The target is an acyl carrier protein from a candidate division KSB3 bacterium.

Target sequence: MCCSRHREHAKASEAHETFSREGGGRSVADAALKTQLKEIISKATGGAIAADQIGDDVSLMDLGVDSMAALEVVMELESQFGVSITDMEAGKEAFSSINSLAAFVETNKA

Starting nanobody, numbered sequentially along the chain: QVQLVESGGGLVQAGGSLRLSCAASGSLPGVRAMGWYRQAPGKQRELVAAITGSGYILYADSVKGRFTLSRDNAKNTVYLQMNSLKPEDTAVYYCNVRLSRSYWGQGTQVTVSS

Predicted complex (target, then binder):
Amino acid sequence: MCCSRHREHAKASEAHETFSREGGGRSVADAALKTQLKEIISKATGGAIAADQIGDDVSLMDLGVDSMAALEVVMELESQFGVSITDMEAGKEAFSSINSLAAFVETNKA
Amino acid sequence: QVQLVESGGGLVQAGGSLRLSCAASGSLPGVRAMGWYRQAPGKQRELVAAITGSGYILYADSVKGRFTLSRDNAKNTVYLQMNSLKPEDTAVYYCNVRLSRSYWGQGTQVTVSS
């Protein structure tokens, strides 16, 4: 059973025991965030990639997320999470996979 | 209402350059992105380059290294500098401004002759 916290890290996850937590797992919020991101990506591709077909570690570029879809995702990250990508290197790293994108959002959300 | 004024298209020989501009006016709170799309005959409209409200710039792979997007925030204007033009760049280029919805320019023809 247990918590959060918060930003002690891209994954701190603490505590221990008792209670509570896993590969990141351990937190319903992590799974919920990844689900939201997959839906955002699926919508950005016009449904060409179904959200449930997006693995957590798979390269988004290899799945076919092109510049048009990437623009839609960037705008939606700003709208839904208040996070901004401001330079090309941060963008390349954030868009590596769902795991990378989720970590980026967690680190940069207000 | 948002109004877009595009300029800078035309006919140019391969290897040449053109600079497109798009000035946006009207009610522009919270612009999410500005940029350029293009559509060649018989093809779907495709992204060429866009800049987000936070300043992140995206380019289509086919134009990276040849085209440069820039923005003048004081004038709400984006510019697309197109260098090393190829015949396959021939298309109608459309300015796009994204707020809660997209606003599109009328389109300007770019024709690159070989």

All structures and effects on binding described here are computed predictions, and none has been tested by experiment.

## Trial 1: position 58

Swapping L to I at position 58, in the nanobody's CDR2, makes it more likely to bind, by the model. The leucine rests against the target's A70 and L71, while the isoleucine keeps L71 and trades A70 for S67. The binder's framework residue Y37 also comes to lie against target M68. Branching closer to the backbone may suit this largely nonpolar helix surface, and I58 is carried forward.

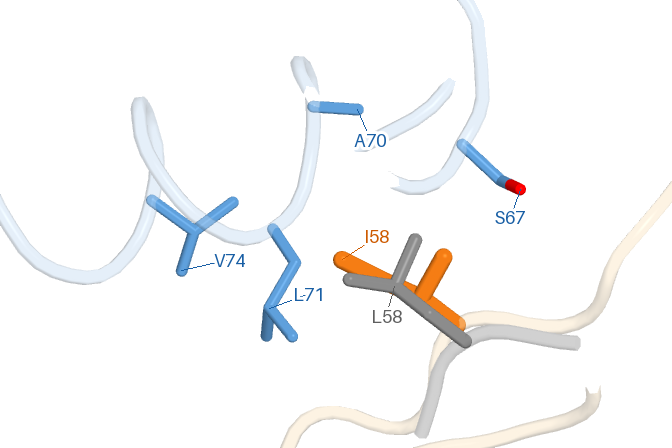
L to I at binder position 58 beside target S67, A70, L71 and V74, with the old side chain in gray, the new one in orange and target residues in blue. Throughout, dashed lines are the polar contacts of just the one model drawn; a bond that most other predictions lack is treated as absent in the text.

## Trial 2: position 57

Next door, I to S at position 57 lowers the predicted chance of binding. Neither side chain makes lasting contact with the target, so contacts don't explain the loss. The nanobody does dock differently, which suggests that the isoleucine may help shape CDR2. I57 stays.

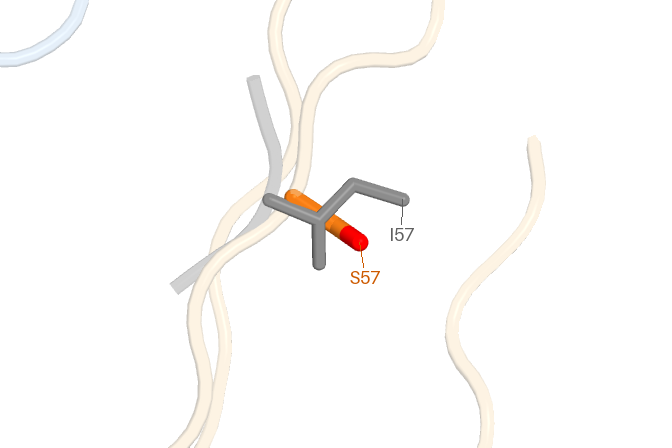
I to S at binder position 57, with the old binder laid onto the new pose and no target residue near enough to draw.

## Trial 3: position 52

With T to S at position 52 in CDR2, the nanobody is far less likely to bind, by the model. The threonine only grazes the target's L71, V74 and E78, yet the serine variant cannot be placed reliably. The missing methyl group may fill a small gap or steady the loop, so T52 remains.

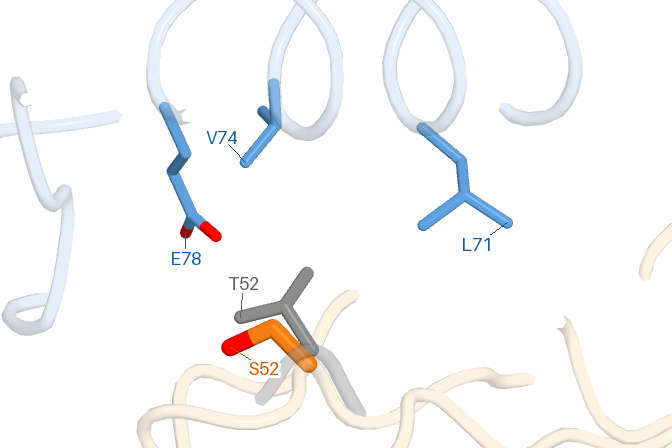
T to S at binder position 52, laid onto the earlier design's pose near target L71, V74 and E78.

## Trial 4: position 56

The model rates Y to K at position 56 as much less likely to bind. This CDR2 tyrosine lies across the target's V74, I85, D87 and G91, bridging a helix and a loop. Lysine might seem a good partner for D87, but no convincing complex forms. A flexible, charged chain is probably a poor substitute for a broad ring over the nonpolar V74 and I85, and the swap is dropped.

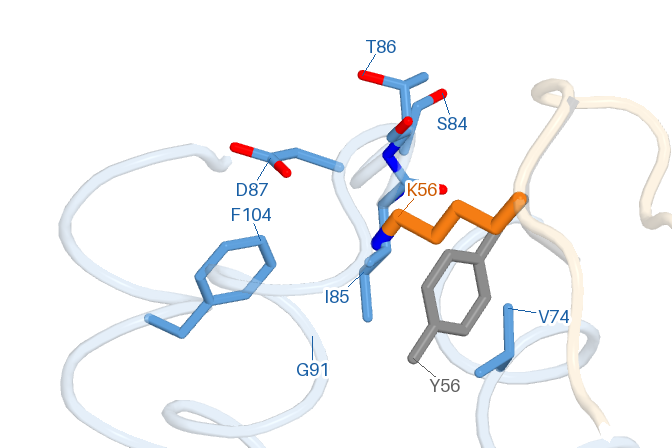
Y to K at binder position 56, laid onto the earlier design's pose among target V74, S84, I85, T86, D87, G91 and F104.

## Trial 5: position 50

Changing A to I at position 50, at the start of CDR2, makes predicted binding far less likely. The alanine sits against target L71, and with isoleucine the docking becomes uncertain. A larger hydrophobic group could suit a leucine partner, but there is probably no room for it. A50 is retained.

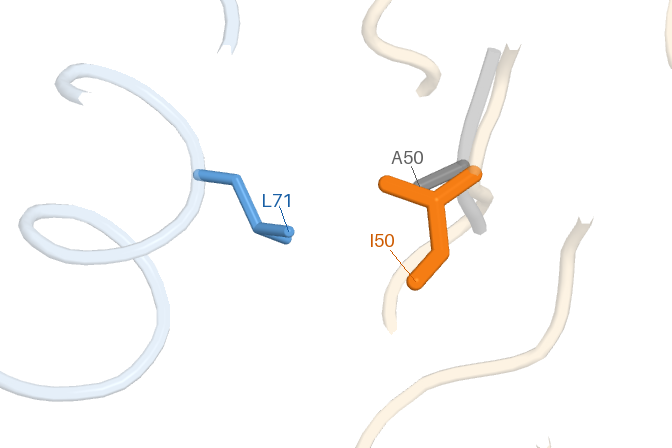
A to I at binder position 50, next to target L71.

## Trial 6: position 98

R to Q at position 98, in CDR3, leaves the modeled likelihood of binding about the same. The arginine forms a salt bridge with target E72 and leans on M75, while glutamine keeps only the M75 contact. The charge pair therefore seems to add little. With nothing gained, the best design so far keeps R98.

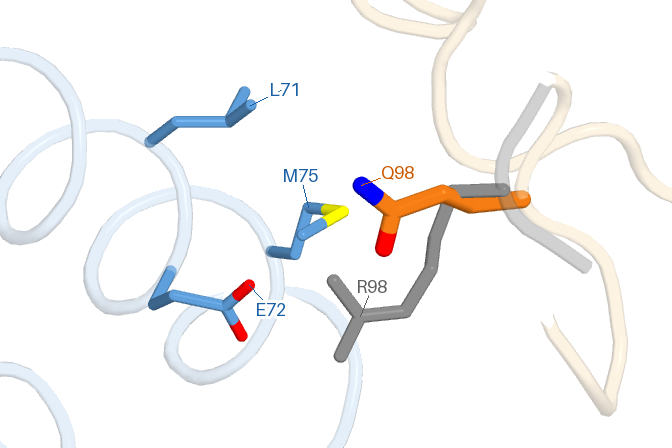
R to Q at binder position 98, with target L71, E72 and M75.

## Trial 7: positions 50 and 98

Together, A to V at position 50 and R to L at position 98 give a nanobody that is less likely to bind, by the model. The valine still meets target L71, but the leucine loses the E72 salt bridge and only brushes M75.

The binder also shifts. Its R32 loses a hydrogen bond to the backbone of target M75, its L47 leaves target L71, and its S54 lets go of target E78. Crowding at position 50 would fit the isoleucine result, though either swap could be responsible. Neither is kept.

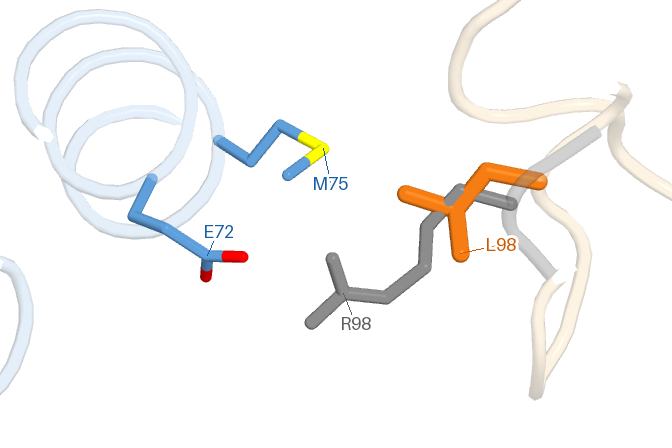
R to L at binder position 98, with target E72 and M75.

## Trial 8: position 53

Going from G to S at position 53 in CDR2 raises the predicted chance of binding. Glycine has no stable contact here, whereas the serine donates a hydrogen bond to target E78, and the binder's S54 gives up its own bond to that residue. Position 53 may offer a better angle on the carboxylate, or serine may make the loop less floppy. S53 joins I58 in the best design so far.

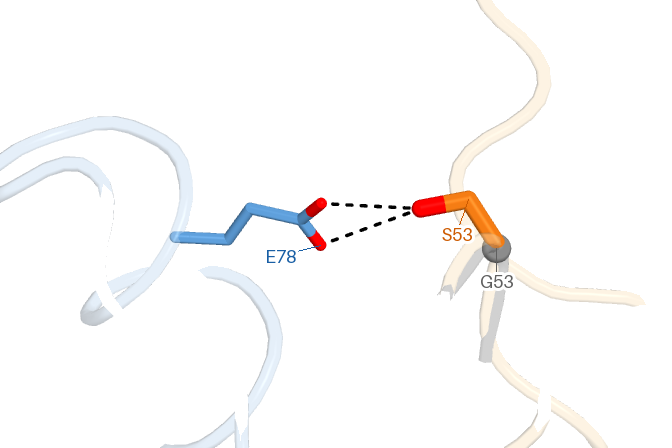
G to S at binder position 53, beside target E78.

## Trial 9: positions 56 and 58

This trial pairs Y to L at position 56 with I to T at position 58, and the model finds binding much less likely. The leucine keeps the tyrosine's contacts with target V74, I85 and T86 but exchanges D87 for M88. The threonine loses the isoleucine's hold on target S67 and only skims L71 and M88.

The binder's S54 regains its bond to target E78, evidently without making up the difference. Both swaps shrink a packing side chain, and their effects can't be separated. Both are discarded.

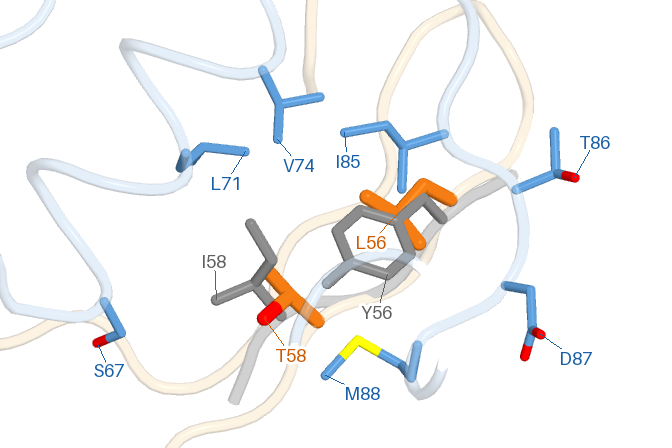
Y to L at binder position 56 and I to T at position 58, with target S67, L71, V74, I85, T86, D87 and M88.

## Trial 10: position 58

Binding is far less likely, by the model, after I to F at position 58. The ring reaches target A70 but gives up S67 and L71. Elsewhere, the binder's S54 bonds to target E78 and its Y56 picks up target M88. The site appears to need a compact shape as well as a hydrophobic side chain, and I58 stays.

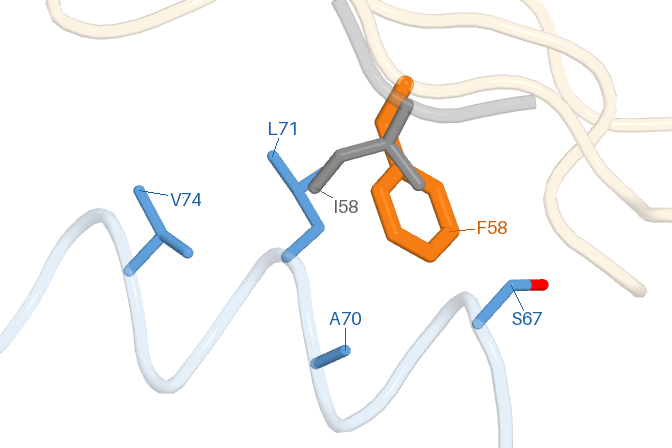
I to F at binder position 58, with target S67, A70, L71 and V74.

## Trial 11: positions 54 and 99

Combining S to A at position 54 with L to Q at position 99 makes the nanobody more likely to bind, by the model. The alanine gives up the serine's hydrogen bond to the backbone of target I85 and lightly touches E78, S84, I85 and T86. Position 99, in CDR3, has no persistent target contact with either side chain. These contacts don't account for the gain, and neither swap can be credited alone. Both are carried forward.

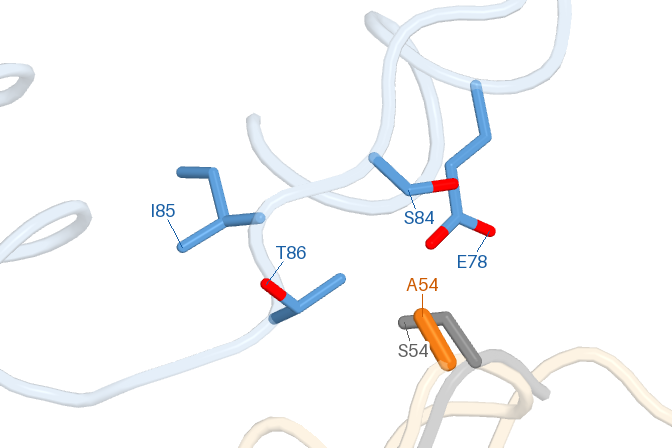
S to A at binder position 54, with target E78, S84, I85 and T86.

## Trial 12: position 56

Y to M at position 56 is less likely to bind than the best design so far, according to the model. Methionine preserves the packing on target V74 and I85 but loses D87 and G91. It seems to satisfy the greasy part of the site without matching the ring's coverage, so the tyrosine remains.

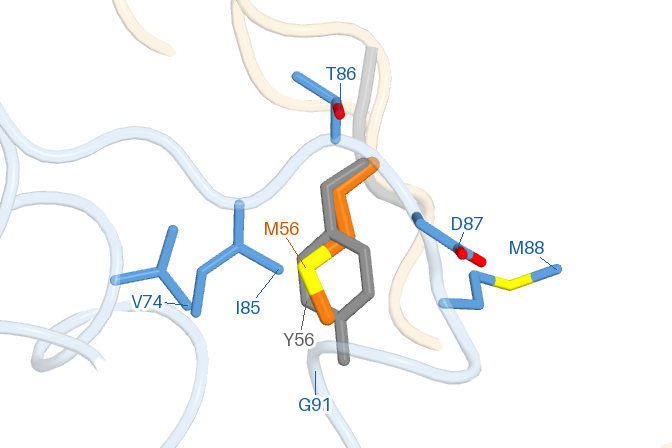
Y to M at binder position 56, with target V74, I85, T86, D87, M88 and G91.

## Trial 13: positions 56 and 59

Predicted binding becomes less likely with Y to F at position 56 and Y to W at position 59, both in CDR2. Phenylalanine holds on to target V74, I85 and D87 but misses G91. At position 59, a faint touch on target S67 gives way to packing on C2, near the target's N-terminus. The binder's L47 also loses target L71. The Y56 hydroxyl may matter, but so may the tryptophan's bulk, and neither swap is adopted.

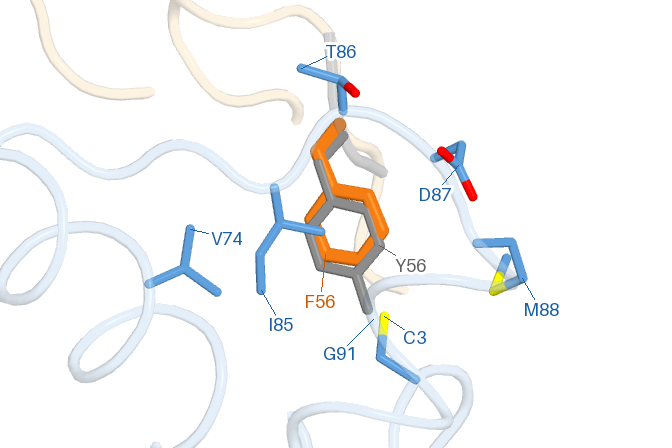
Y to F at binder position 56, with target C3, V74, I85, T86, D87, M88 and G91.

## Trial 14: positions 32 and 56

R to I at position 32, in CDR1, along with Y to Q at position 56, sharply reduces the modeled chance of binding. The arginine packs on target M75, hydrogen bonds to its backbone and forms a salt bridge with E76. An isoleucine side chain can make neither polar link, and glutamine lacks the ring that covers target V74, I85, D87 and G91. No dependable pose emerges, and the blame can't be divided. R32 and Y56 stay.

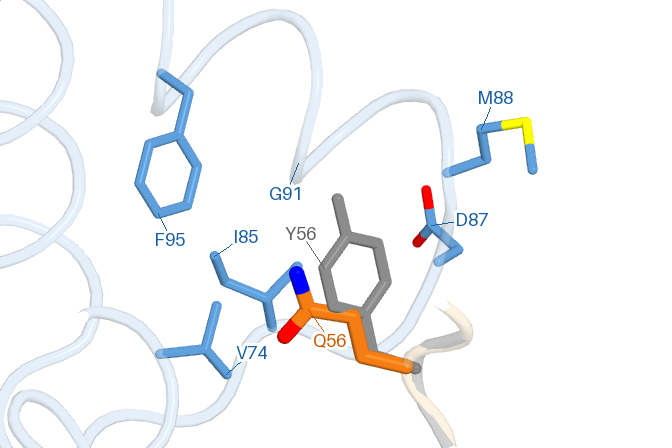
Y to Q at binder position 56, laid onto the earlier design's pose among target V74, I85, D87, M88, G91 and F95.

## Trial 15: position 54

By the model, A to V at position 54 leaves the nanobody much less likely to bind. Alanine sits lightly against target E78, S84, I85 and T86, but the valine variant finds no clear docking position. Since serine and alanine both fit, valine's branch probably crowds the target or strains the CDR2 turn. A54 is kept.

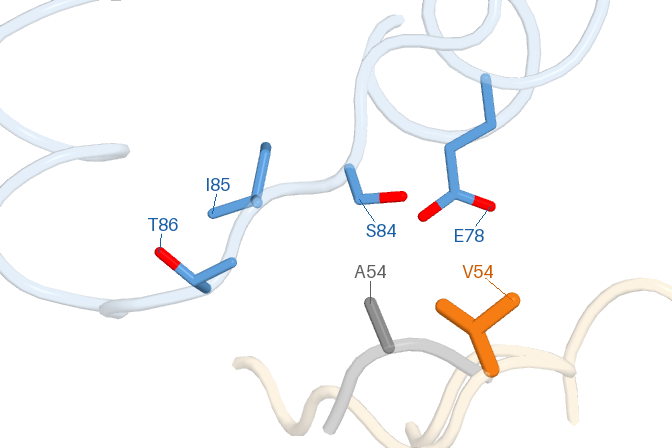
A to V at binder position 54, with target E78, S84, I85 and T86.

## Trial 16: position 33

The predicted likelihood of binding hardly moves with A to M at position 33, in CDR1. Methionine turns the alanine's glancing contacts with target L71 and M75 into real packing, but the binder's neighboring R32 loses its salt bridge to target E76. The gain and loss may cancel, and the alanine remains.

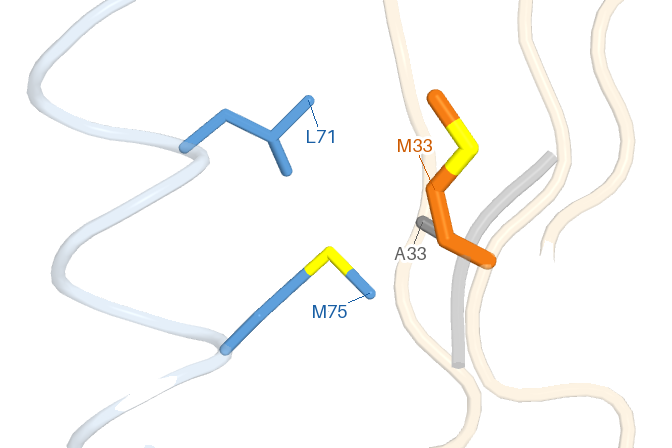
A to M at binder position 33, with target L71 and M75.

## Trial 17: position 50

Trimming A to G at position 50 makes binding far less likely, by the model. The methyl group that meets target L71 is gone, and the complex can no longer be placed with confidence. Glycine may leave a hole or loosen the strand. As isoleucine also fares badly, the site seems closely sized for alanine, which stays.

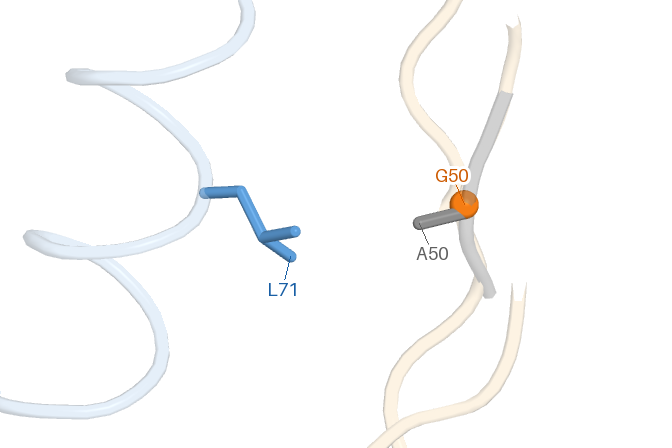
A to G at binder position 50, laid onto the earlier design's pose beside target L71.

## What this target wants from a binder

The best design overall comes from trial 11 and carries S53, A54, I58 and Q99. By the model it is far more likely to bind than the starting nanobody, although the predicted interface is only moderately certain.

Final sequence: QVQLVESGGGLVQAGGSLRLSCAASGSLPGVRAMGWYRQAPGKQRELVAAITSAGYIIYADSVKGRFTLSRDNAKNTVYLQMNSLKPEDTAVYYCNVRQSRSYWGQGTQVTVSS

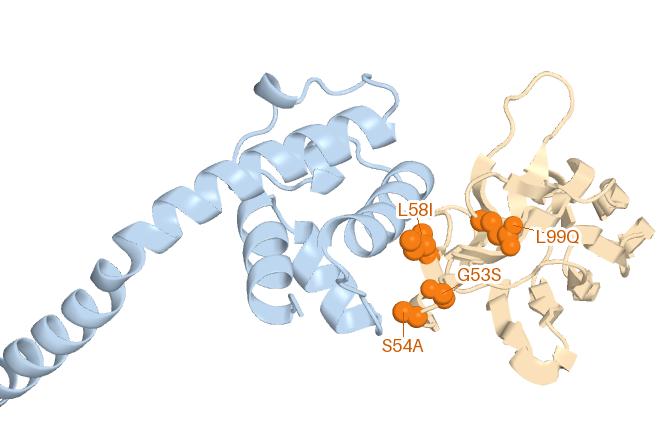
The whole final complex, with the target in pale blue, the binder in pale orange and side chains that differ from the start as orange spheres.

The predictions favor close nonpolar packing around the target's S67, M68 and L71, supplied by binder Y37, L47, A50 and I58. Position 50 does best with alanine, and position 58 with a branched aliphatic side chain, isoleucine ahead of leucine. At position 56, tyrosine spans target V74, I85, D87 and G91, and every variant that replaces it is predicted to do worse.

Binder R32 and R98 both lean on target M75 and pair with E76 and E72, respectively. The charge at position 98 appears dispensable, while R32 is never changed alone. Within CDR2, the predictions favor keeping T52 and I57, with serine at 53 and a small residue at 54, although the bond from S53 to target E78 is not a firm feature of the final model.

The swaps to avoid, by the model, are glycine or a bulky residue at 50, serine at 52 or 57, valine at 54, loss of the tyrosine at 56 and phenylalanine at 58.